# Editing a minibinder against an archaeal DUF4198 protein

The target is a DUF4198 domain-containing protein from an Archaeoglobales archaeon.

Target sequence: MNHKAWIEYQQGRAYLKWGHLPETGKIDPKSIKRAFVVDANGNEKVLVVGSDRDASSKEGLFLEFDAGKGGVYTIAIEYDRGIYSITEDNKWIFGEKSHVASLGYTVKESRWICGFAKACCVVGDFKGKDKVTAGLEFEIIGDVKKFESGDRIGVQLFFRNNPVKGEINVRANGKHAVVETDNNGFAEIELTEGVNVISARYVDEMAKIAGVCDKRNIMTTLTIVVE

Starting binder sequence: MEEDREELRRLNAEYERLYDQKMPLYPRLFDARYAQADAPSEEIQREIDRLEYEIGKLMEKMGRVARRIRAVRRRIEAAEAQ

Predicted structure:
């Protein structure tokens, strides 16, 4: 399952999305463990998740922050969907491995589903910043500037402050590209007009706990809007 | 009937309290496991062992509560079938 959160910053609001493009939904607000913004100097401010009560709105949940005179900002969330046990007949049941087994299911695998999302933006008339990070456990790090369609940019994939090899997915404007990083986590990606959702997945086997889960499936996203 | 539904609410609340006590232990366990992988030490191993023990104890308690919940639900369902 490759469902993930991502953040779309538009006109002073950072909208919280869930799913996989082109399908979008709402993130469960109870799954959000932390929401914050980091300014260009690395100063962090915790944000409160707001909601739009318009049932027809695609933007359900959002974050706001005061950008003041502008600058380079990174908006981020950390989320935890909990543990799902996958049965032998491929049903996904919410619950820890031993619990779901005690209900009479044959569980073939239990996965802890969690992740991170960030959006980097330049607010106002500013050049940008190199190697923008929000300090996430699993993170795609690159430079931030006002990009143009067709720009090729370098990114580096990190898990717990160490570069890691992985697969970078870029979804934008109906296109999907897959780029493998080198052994040091570096990849070059191409941006297109509109919302670019850049994502990676990490399978954390260090999270195995008997009776609980076999691994964590950790998603991370970086959203870049190209106008 | 009223007593069973009230007992079920109490048991669900107890299950949730135990879950809430257990969940914060997992990030600490993962951090300790990564620290042990980076630089093995007896102190870190003892912390891993303590966290695993605490999680196991909470899982045992949650298992007992879950069995009680199932039993109460069966009583309620049987009463409603009449």

All structures and binding outcomes here are computer predictions, not measurements.

## 1. What happens with Tyr26 to Val and Asp31 to Trp?

The starting design is our reference. On its first helix, Tyr26 hydrogen-bonds to target Glu96 and rests against Trp112, Ile209 and Val212. Binder Asp31 forms a salt bridge with target Arg160.

Prediction: The calculation strongly disfavors this candidate. It finds no reliable binding arrangement, so there are no new contacts to interpret, and neither edit can be singled out.

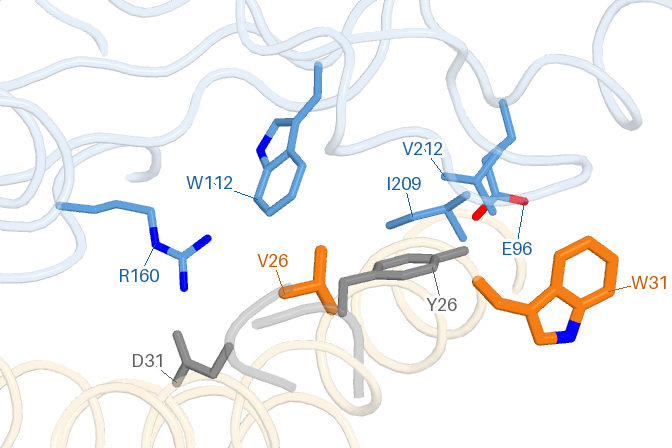
Tyr26 to Val and Asp31 to Trp, with old side chains gray, new ones orange, and target residues, including Glu96, Trp112 and Arg160, blue. These views use one predicted model apiece and draw its polar contacts as dashes; some don't hold up in repeat predictions, and the text doesn't count them.

## 2. How do Tyr26 to Leu and Met59 to Phe fare?

Binder Tyr26 spans target Glu96, Trp112, Ile209 and Val212. Met59, on the binder's second helix, lies against target Gly211 and Val212.

Prediction: The pair is heavily disfavored. Leu26 keeps target Trp112 and Ile209 but loses Glu96 and Val212, while Phe59 adds target Ser98. Elsewhere, binder Pro27 meets target Trp112, and binder Arg33 stops packing against target Met206. Leucine may fill the ring's space poorly, though either edit could be responsible.

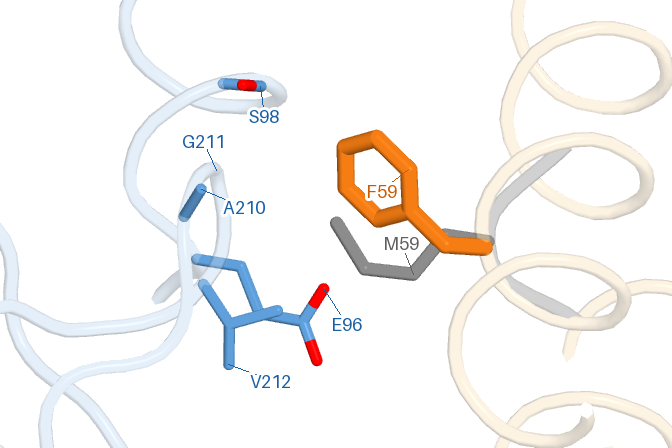
Met59 to Phe beside target Ser98, Gly211 and Val212.

## 3. What about Tyr15 to Leu and Tyr34 to Leu?

On the binder's first helix, Tyr15 only grazes target His99. Binder Tyr34 nestles among target Phe159, Arg160, Asp204 and Met206, hydrogen-bonding to Asp204.

Prediction: This candidate is strongly disfavored, and the model cannot place it with confidence. Losing the well-connected Tyr34 is the likelier cause, but the paired edits leave that unproven.

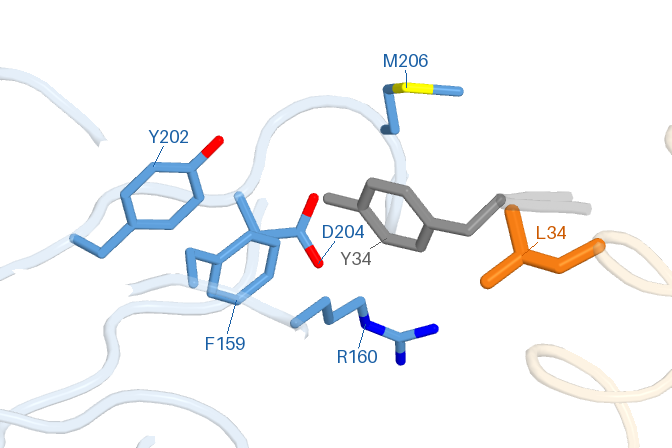
Tyr34 to Leu among target Phe159, Arg160, Asp204 and Met206.

## 4. What does Arg33 to Ser do?

Arg33, on the binder's first helix, hydrogen-bonds to the backbone of target Met206 and Lys208 and also leans on Met206.

Prediction: The calculation disfavors serine by a wide margin. Ser33 makes no lasting target contact, probably because it is too short. Binder Tyr26 also loses its hydrogen bond to target Glu96, while binder Tyr15 settles against target His99.

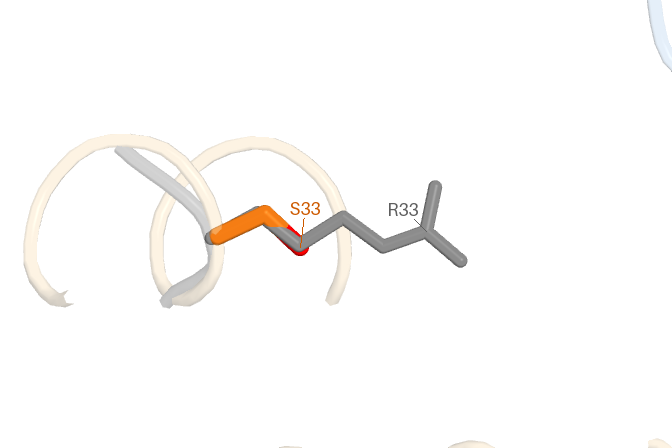
Arg33 to Ser, with the old binder laid onto the new pose and no target residue near enough to draw.

## 5. What comes of Arg33 to Ile and Ala66 to Met?

Binder Arg33 holds the target backbone at Met206 and Lys208. Ala66, on the binder's second helix, has no consistent partner.

Prediction: Together the edits are strongly disfavored. Ile33 touches target Met206 and Met66 reaches target His99, but the backbone hydrogen bonds vanish, as does binder Tyr26's bond to target Glu96. Nonpolar contact apparently fails to make up for the losses.

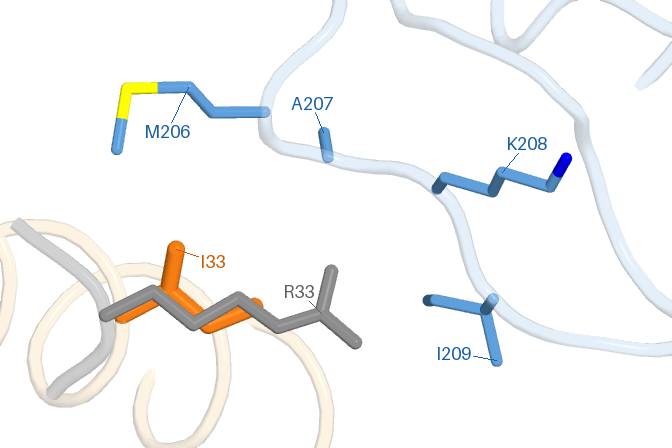
Arg33 to Ile beside target Met206 through Ile209.

## 6. How does Arg33 to Leu compare?

This edit alone replaces the binder arginine that bonds to target Met206 and Lys208 with a nonpolar side chain.

Prediction: Leucine is disfavored. It keeps contact with target Met206, but its side chain cannot form hydrogen bonds, a likely reason for the drop. The bond from binder Tyr26 to target Glu96 disappears again.

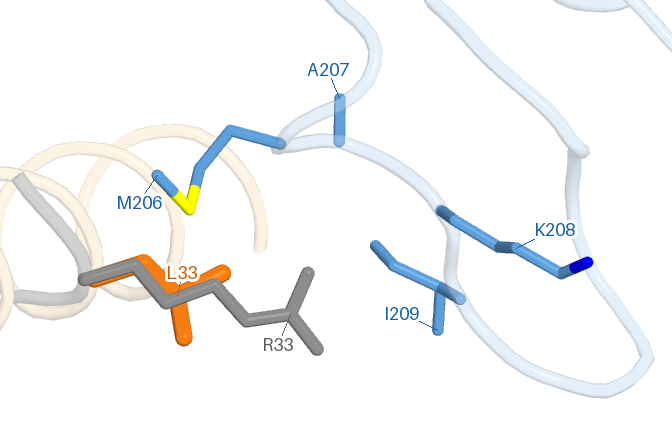
Arg33 to Leu near target Met206 and Lys208.

## 7. What is the effect of Tyr26 to Phe?

Binder Tyr26 offers its ring to target Trp112, Ile209 and Val212, and a hydrogen bond to Glu96. Phenylalanine lacks only the hydroxyl.

Prediction: The calculation is essentially indifferent, and the reference keeps tyrosine. Phe26 loses the hydrogen bond but preserves the packing. Given the valine and leucine candidates, this suggests the ring matters more than the hydroxyl.

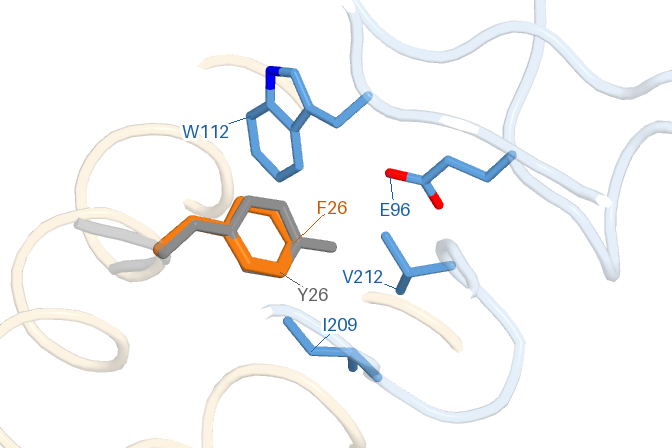
Tyr26 to Phe with target Glu96, Trp112, Ile209 and Val212.

## 8. What follows from Pro24 to Glu and Arg33 to Asn?

Pro24, on the binder's first helix, has no stable target contact, whereas binder Arg33 bonds to target Met206 and Lys208.

Prediction: This combination is sharply disfavored. Glu24 finds no partner, Asn33 merely brushes target Met206, and binder Met59 loses target Gly211. Asparagine can donate hydrogen bonds but probably lacks the reach, although Glu24 could share the blame.

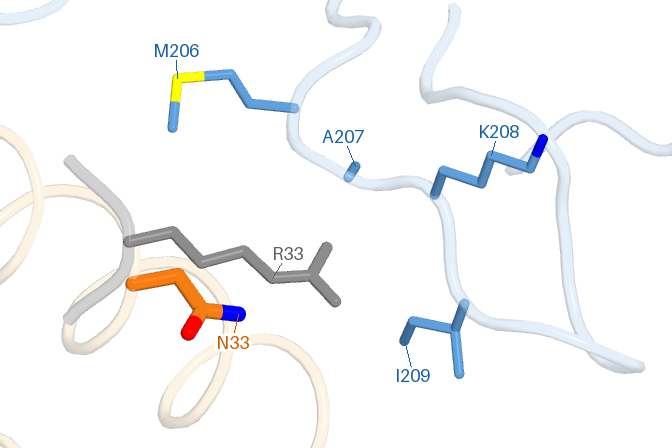
Arg33 to Asn alongside target Met206 through Ile209.

## 9. What about Arg33 to Lys?

Binder Arg33 presents a long, positively charged side chain to target Met206 and Lys208. Lysine is also long and positive.

Prediction: The calculation disfavors the swap. The binder's new lysine keeps the backbone bonds and the packing, so the contacts do not explain the result. Arginine's flat guanidinium group may offer better bonding geometry.

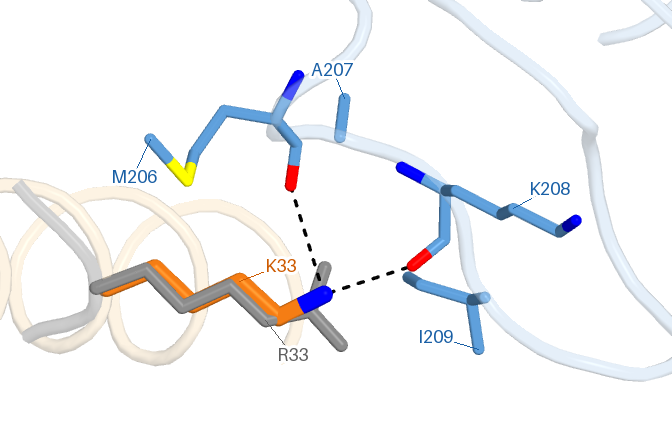
Arg33 to Lys next to target Met206 and Lys208.

## 10. How does Met59 to Gln fare?

Binder Met59 covers target Gly211 and Val212. Glutamine is similar in length but polar.

Prediction: Glutamine is disfavored. It only skims target Ile209, Ala210 and Val212, and binder Tyr26 loses its bond to target Glu96. Looser nonpolar packing is a plausible cause in this reference.

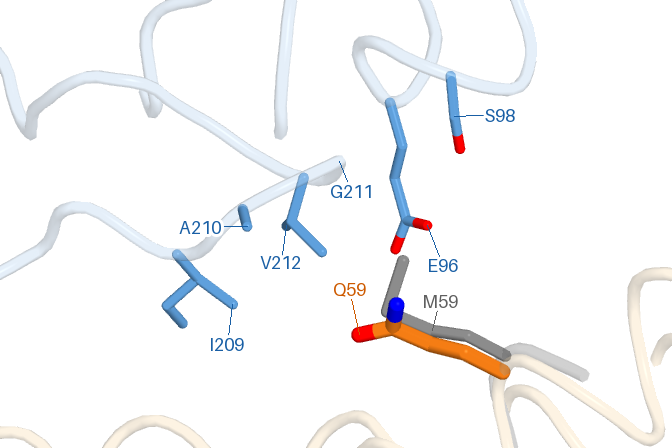
Met59 to Gln near target Ile209 through Val212.

## 11. What does Ala37 to Glu do?

Ala37, on the binder's first helix, makes only glancing contact with target Met206.

Prediction: Little changes, and the edit is not kept. Glu37 packs against target Met206 but gains no salt bridge, so the extra contact may be worth little.

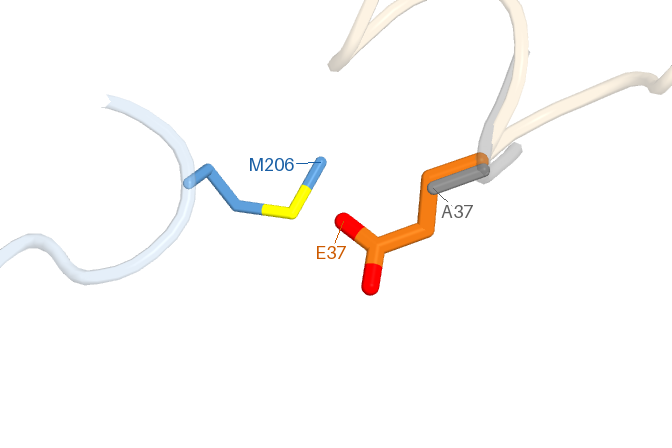
Ala37 to Glu beside target Met206.

## 12. What happens with Leu29 to Phe and Asp31 to Glu?

On the binder's first helix, Leu29 rests on target Ile209, and Asp31 pairs with target Arg160.

Prediction: The calculation disfavors this candidate. Both contacts survive, and binder Tyr15 and Arg70 gain hydrogen bonds to target His99 and the Ser102 backbone, respectively. However, Glu31 sits near the negatively charged target Glu137. That repulsion, or the bulk of Phe29, may outweigh the gains.

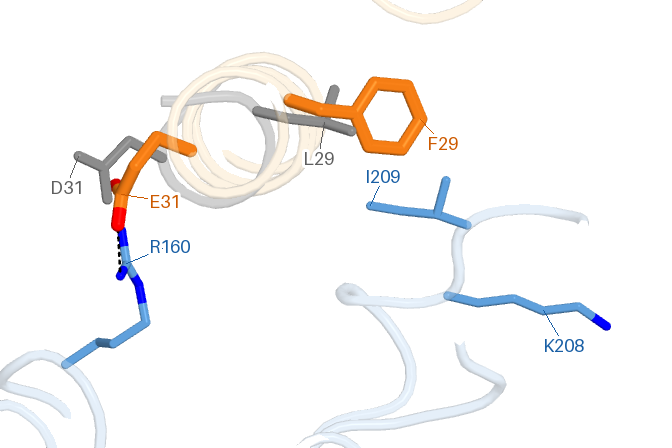
Leu29 to Phe and Asp31 to Glu with target Arg160, Lys208 and Ile209.

## 13. What comes of Met23 to Tyr and Ala37 to Gln?

Met23, on the binder's first helix, lightly brushes target Glu96 and Trp112. Binder Ala37 scarcely reaches target Met206.

Prediction: The pair is favored and becomes the new reference. Tyr23 packs against target Asp80 and Trp112 and hydrogen-bonds to both, while Gln37 still only grazes target Met206. Binder Tyr19 gains packing and a hydrogen bond with target Glu96. Tyrosine's ring and polar tip seem suited to this mixed surface, though neither edit is tested alone.

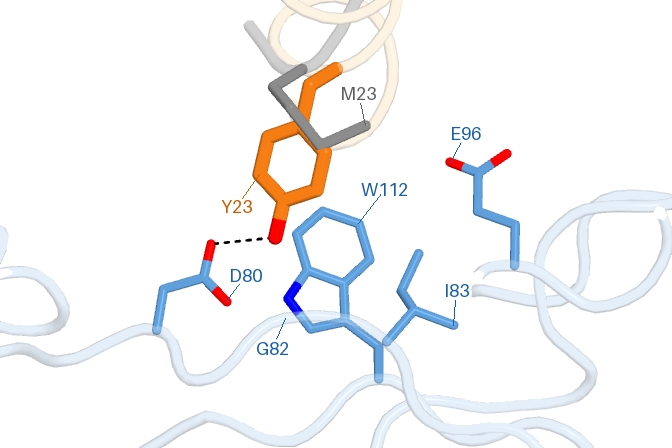
Met23 to Tyr among target Asp80, Glu96 and Trp112.

## 14. What is the effect of Phe30 to Val?

In the new reference, Phe30 on the binder's first helix lies against target Trp112, Ala207 and Ile209.

Prediction: The calculation favors valine, which is carried forward. Val30 keeps target Trp112 and Ala207 but gives up Ile209. Binder Pro27 now packs against Trp112, while binder Tyr23 stops doing so. Binder Met59 loses target Val212, and binder Asp31 approaches the like-charged target Glu137. These contacts do not clearly explain the gain; perhaps a smaller side chain lets the helix seat more comfortably.

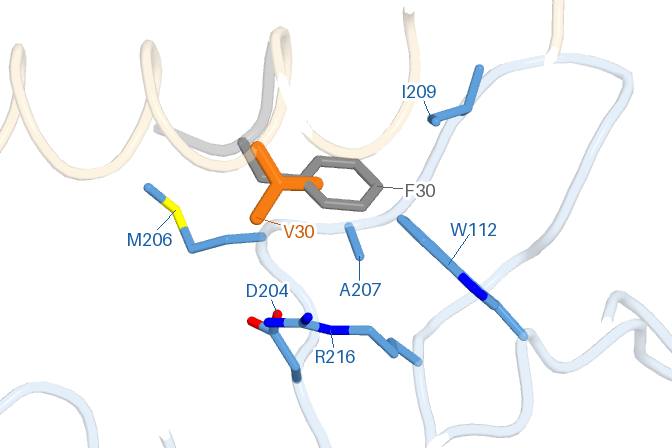
Phe30 to Val beside target Trp112, Ala207 and Ile209.

## 15. How does Asp31 to Asn compare?

Binder Asp31 now forms its salt bridge with target Arg160 close to target Glu137.

Prediction: The result is about even, so aspartate stays. Neutral Asn31 hydrogen-bonds to target Arg160, and relief from repulsion may offset the lost salt bridge.

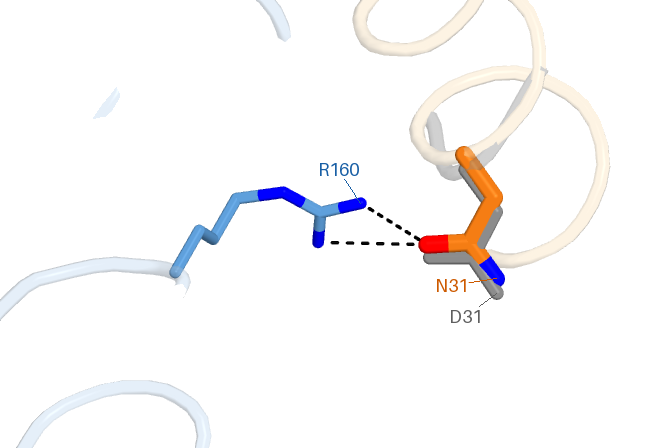
Asp31 to Asn next to target Arg160.

## 16. What does Met59 to Gln do in this reference?

Binder Met59 now packs against only target Gly211.

Prediction: This time the calculation has no real preference, and methionine remains. Gln59 hydrogen-bonds to the backbone of target Ala210. With less packing to lose than in candidate 10, that bond may be a fair trade.

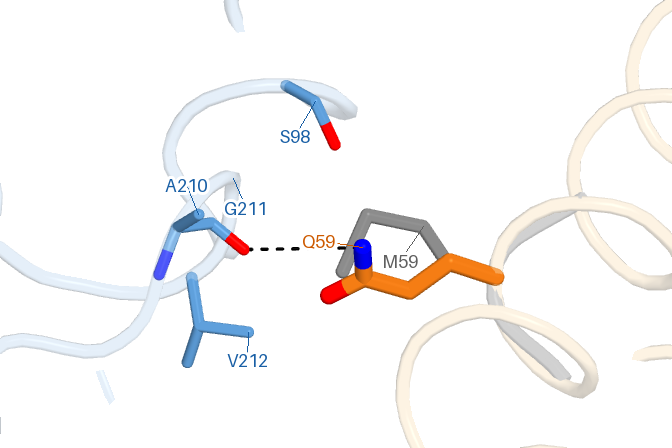
Met59 to Gln with target Ser98, Ala210, Gly211 and Val212.

## 17. What about Pro27 to Glu?

Pro27, on the binder's first helix, sits against target Trp112.

Prediction: The edit is neither favored nor disfavored, and it is left out. Glu27 exchanges that packing for a salt bridge with the target's Lys33, apparently of similar value.

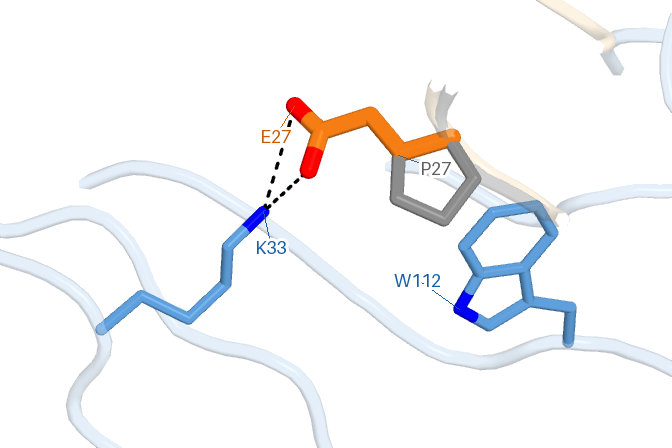
Pro27 to Glu near target Lys33 and Trp112.

## What the target wants from a binder

The best design is candidate 14, carrying Met23 to Tyr, Phe30 to Val and Ala37 to Gln. The calculation strongly favors it over the start and models its interface with confidence.

Final binder sequence: MEEDREELRRLNAEYERLYDQKYPLYPRLVDARYAQQDAPSEEIQREIDRLEYEIGKLMEKMGRVARRIRAVRRRIEAAEAQ

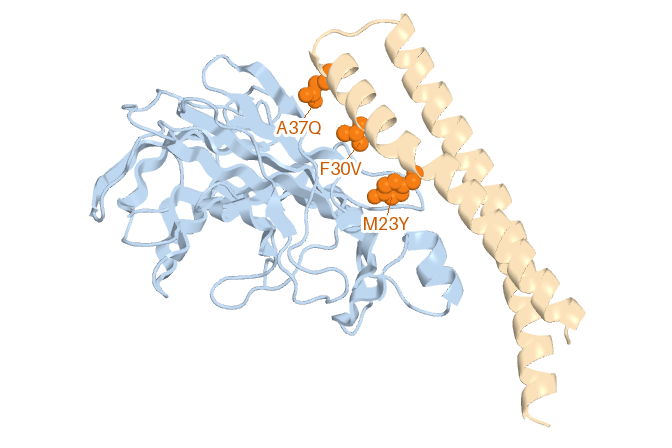
The final complex, with the target pale blue, the binder pale orange, and side chains that differ from the start as orange spheres.

The predictions favor an interface carried by the binder's first helix. Position 26 appears to need an aromatic ring against target Trp112, Ile209 and Val212. At position 33, arginine bonds to the backbone of target Met206 and Lys208 and is preferred over every replacement tried, even lysine. Binder Tyr34 looks worth keeping beside target Phe159 and Asp204, though its only test is a paired edit.

The calculation also prefers valine to phenylalanine at binder position 30, and favors Tyr23, reaching target Asp80 and Trp112, in combination with Gln37. Binder position 31 accepts aspartate or asparagine facing target Arg160. In the final design, positions 27 and 59 can trade packing for a polar interaction.

The predictions argue against replacing binder Arg33, stripping the rings from positions 26 and 34, or putting glutamine at 59 while methionine still covers target Val212. They also caution against adding bulk simply to gain contacts, since more contact does not always mean better predicted binding.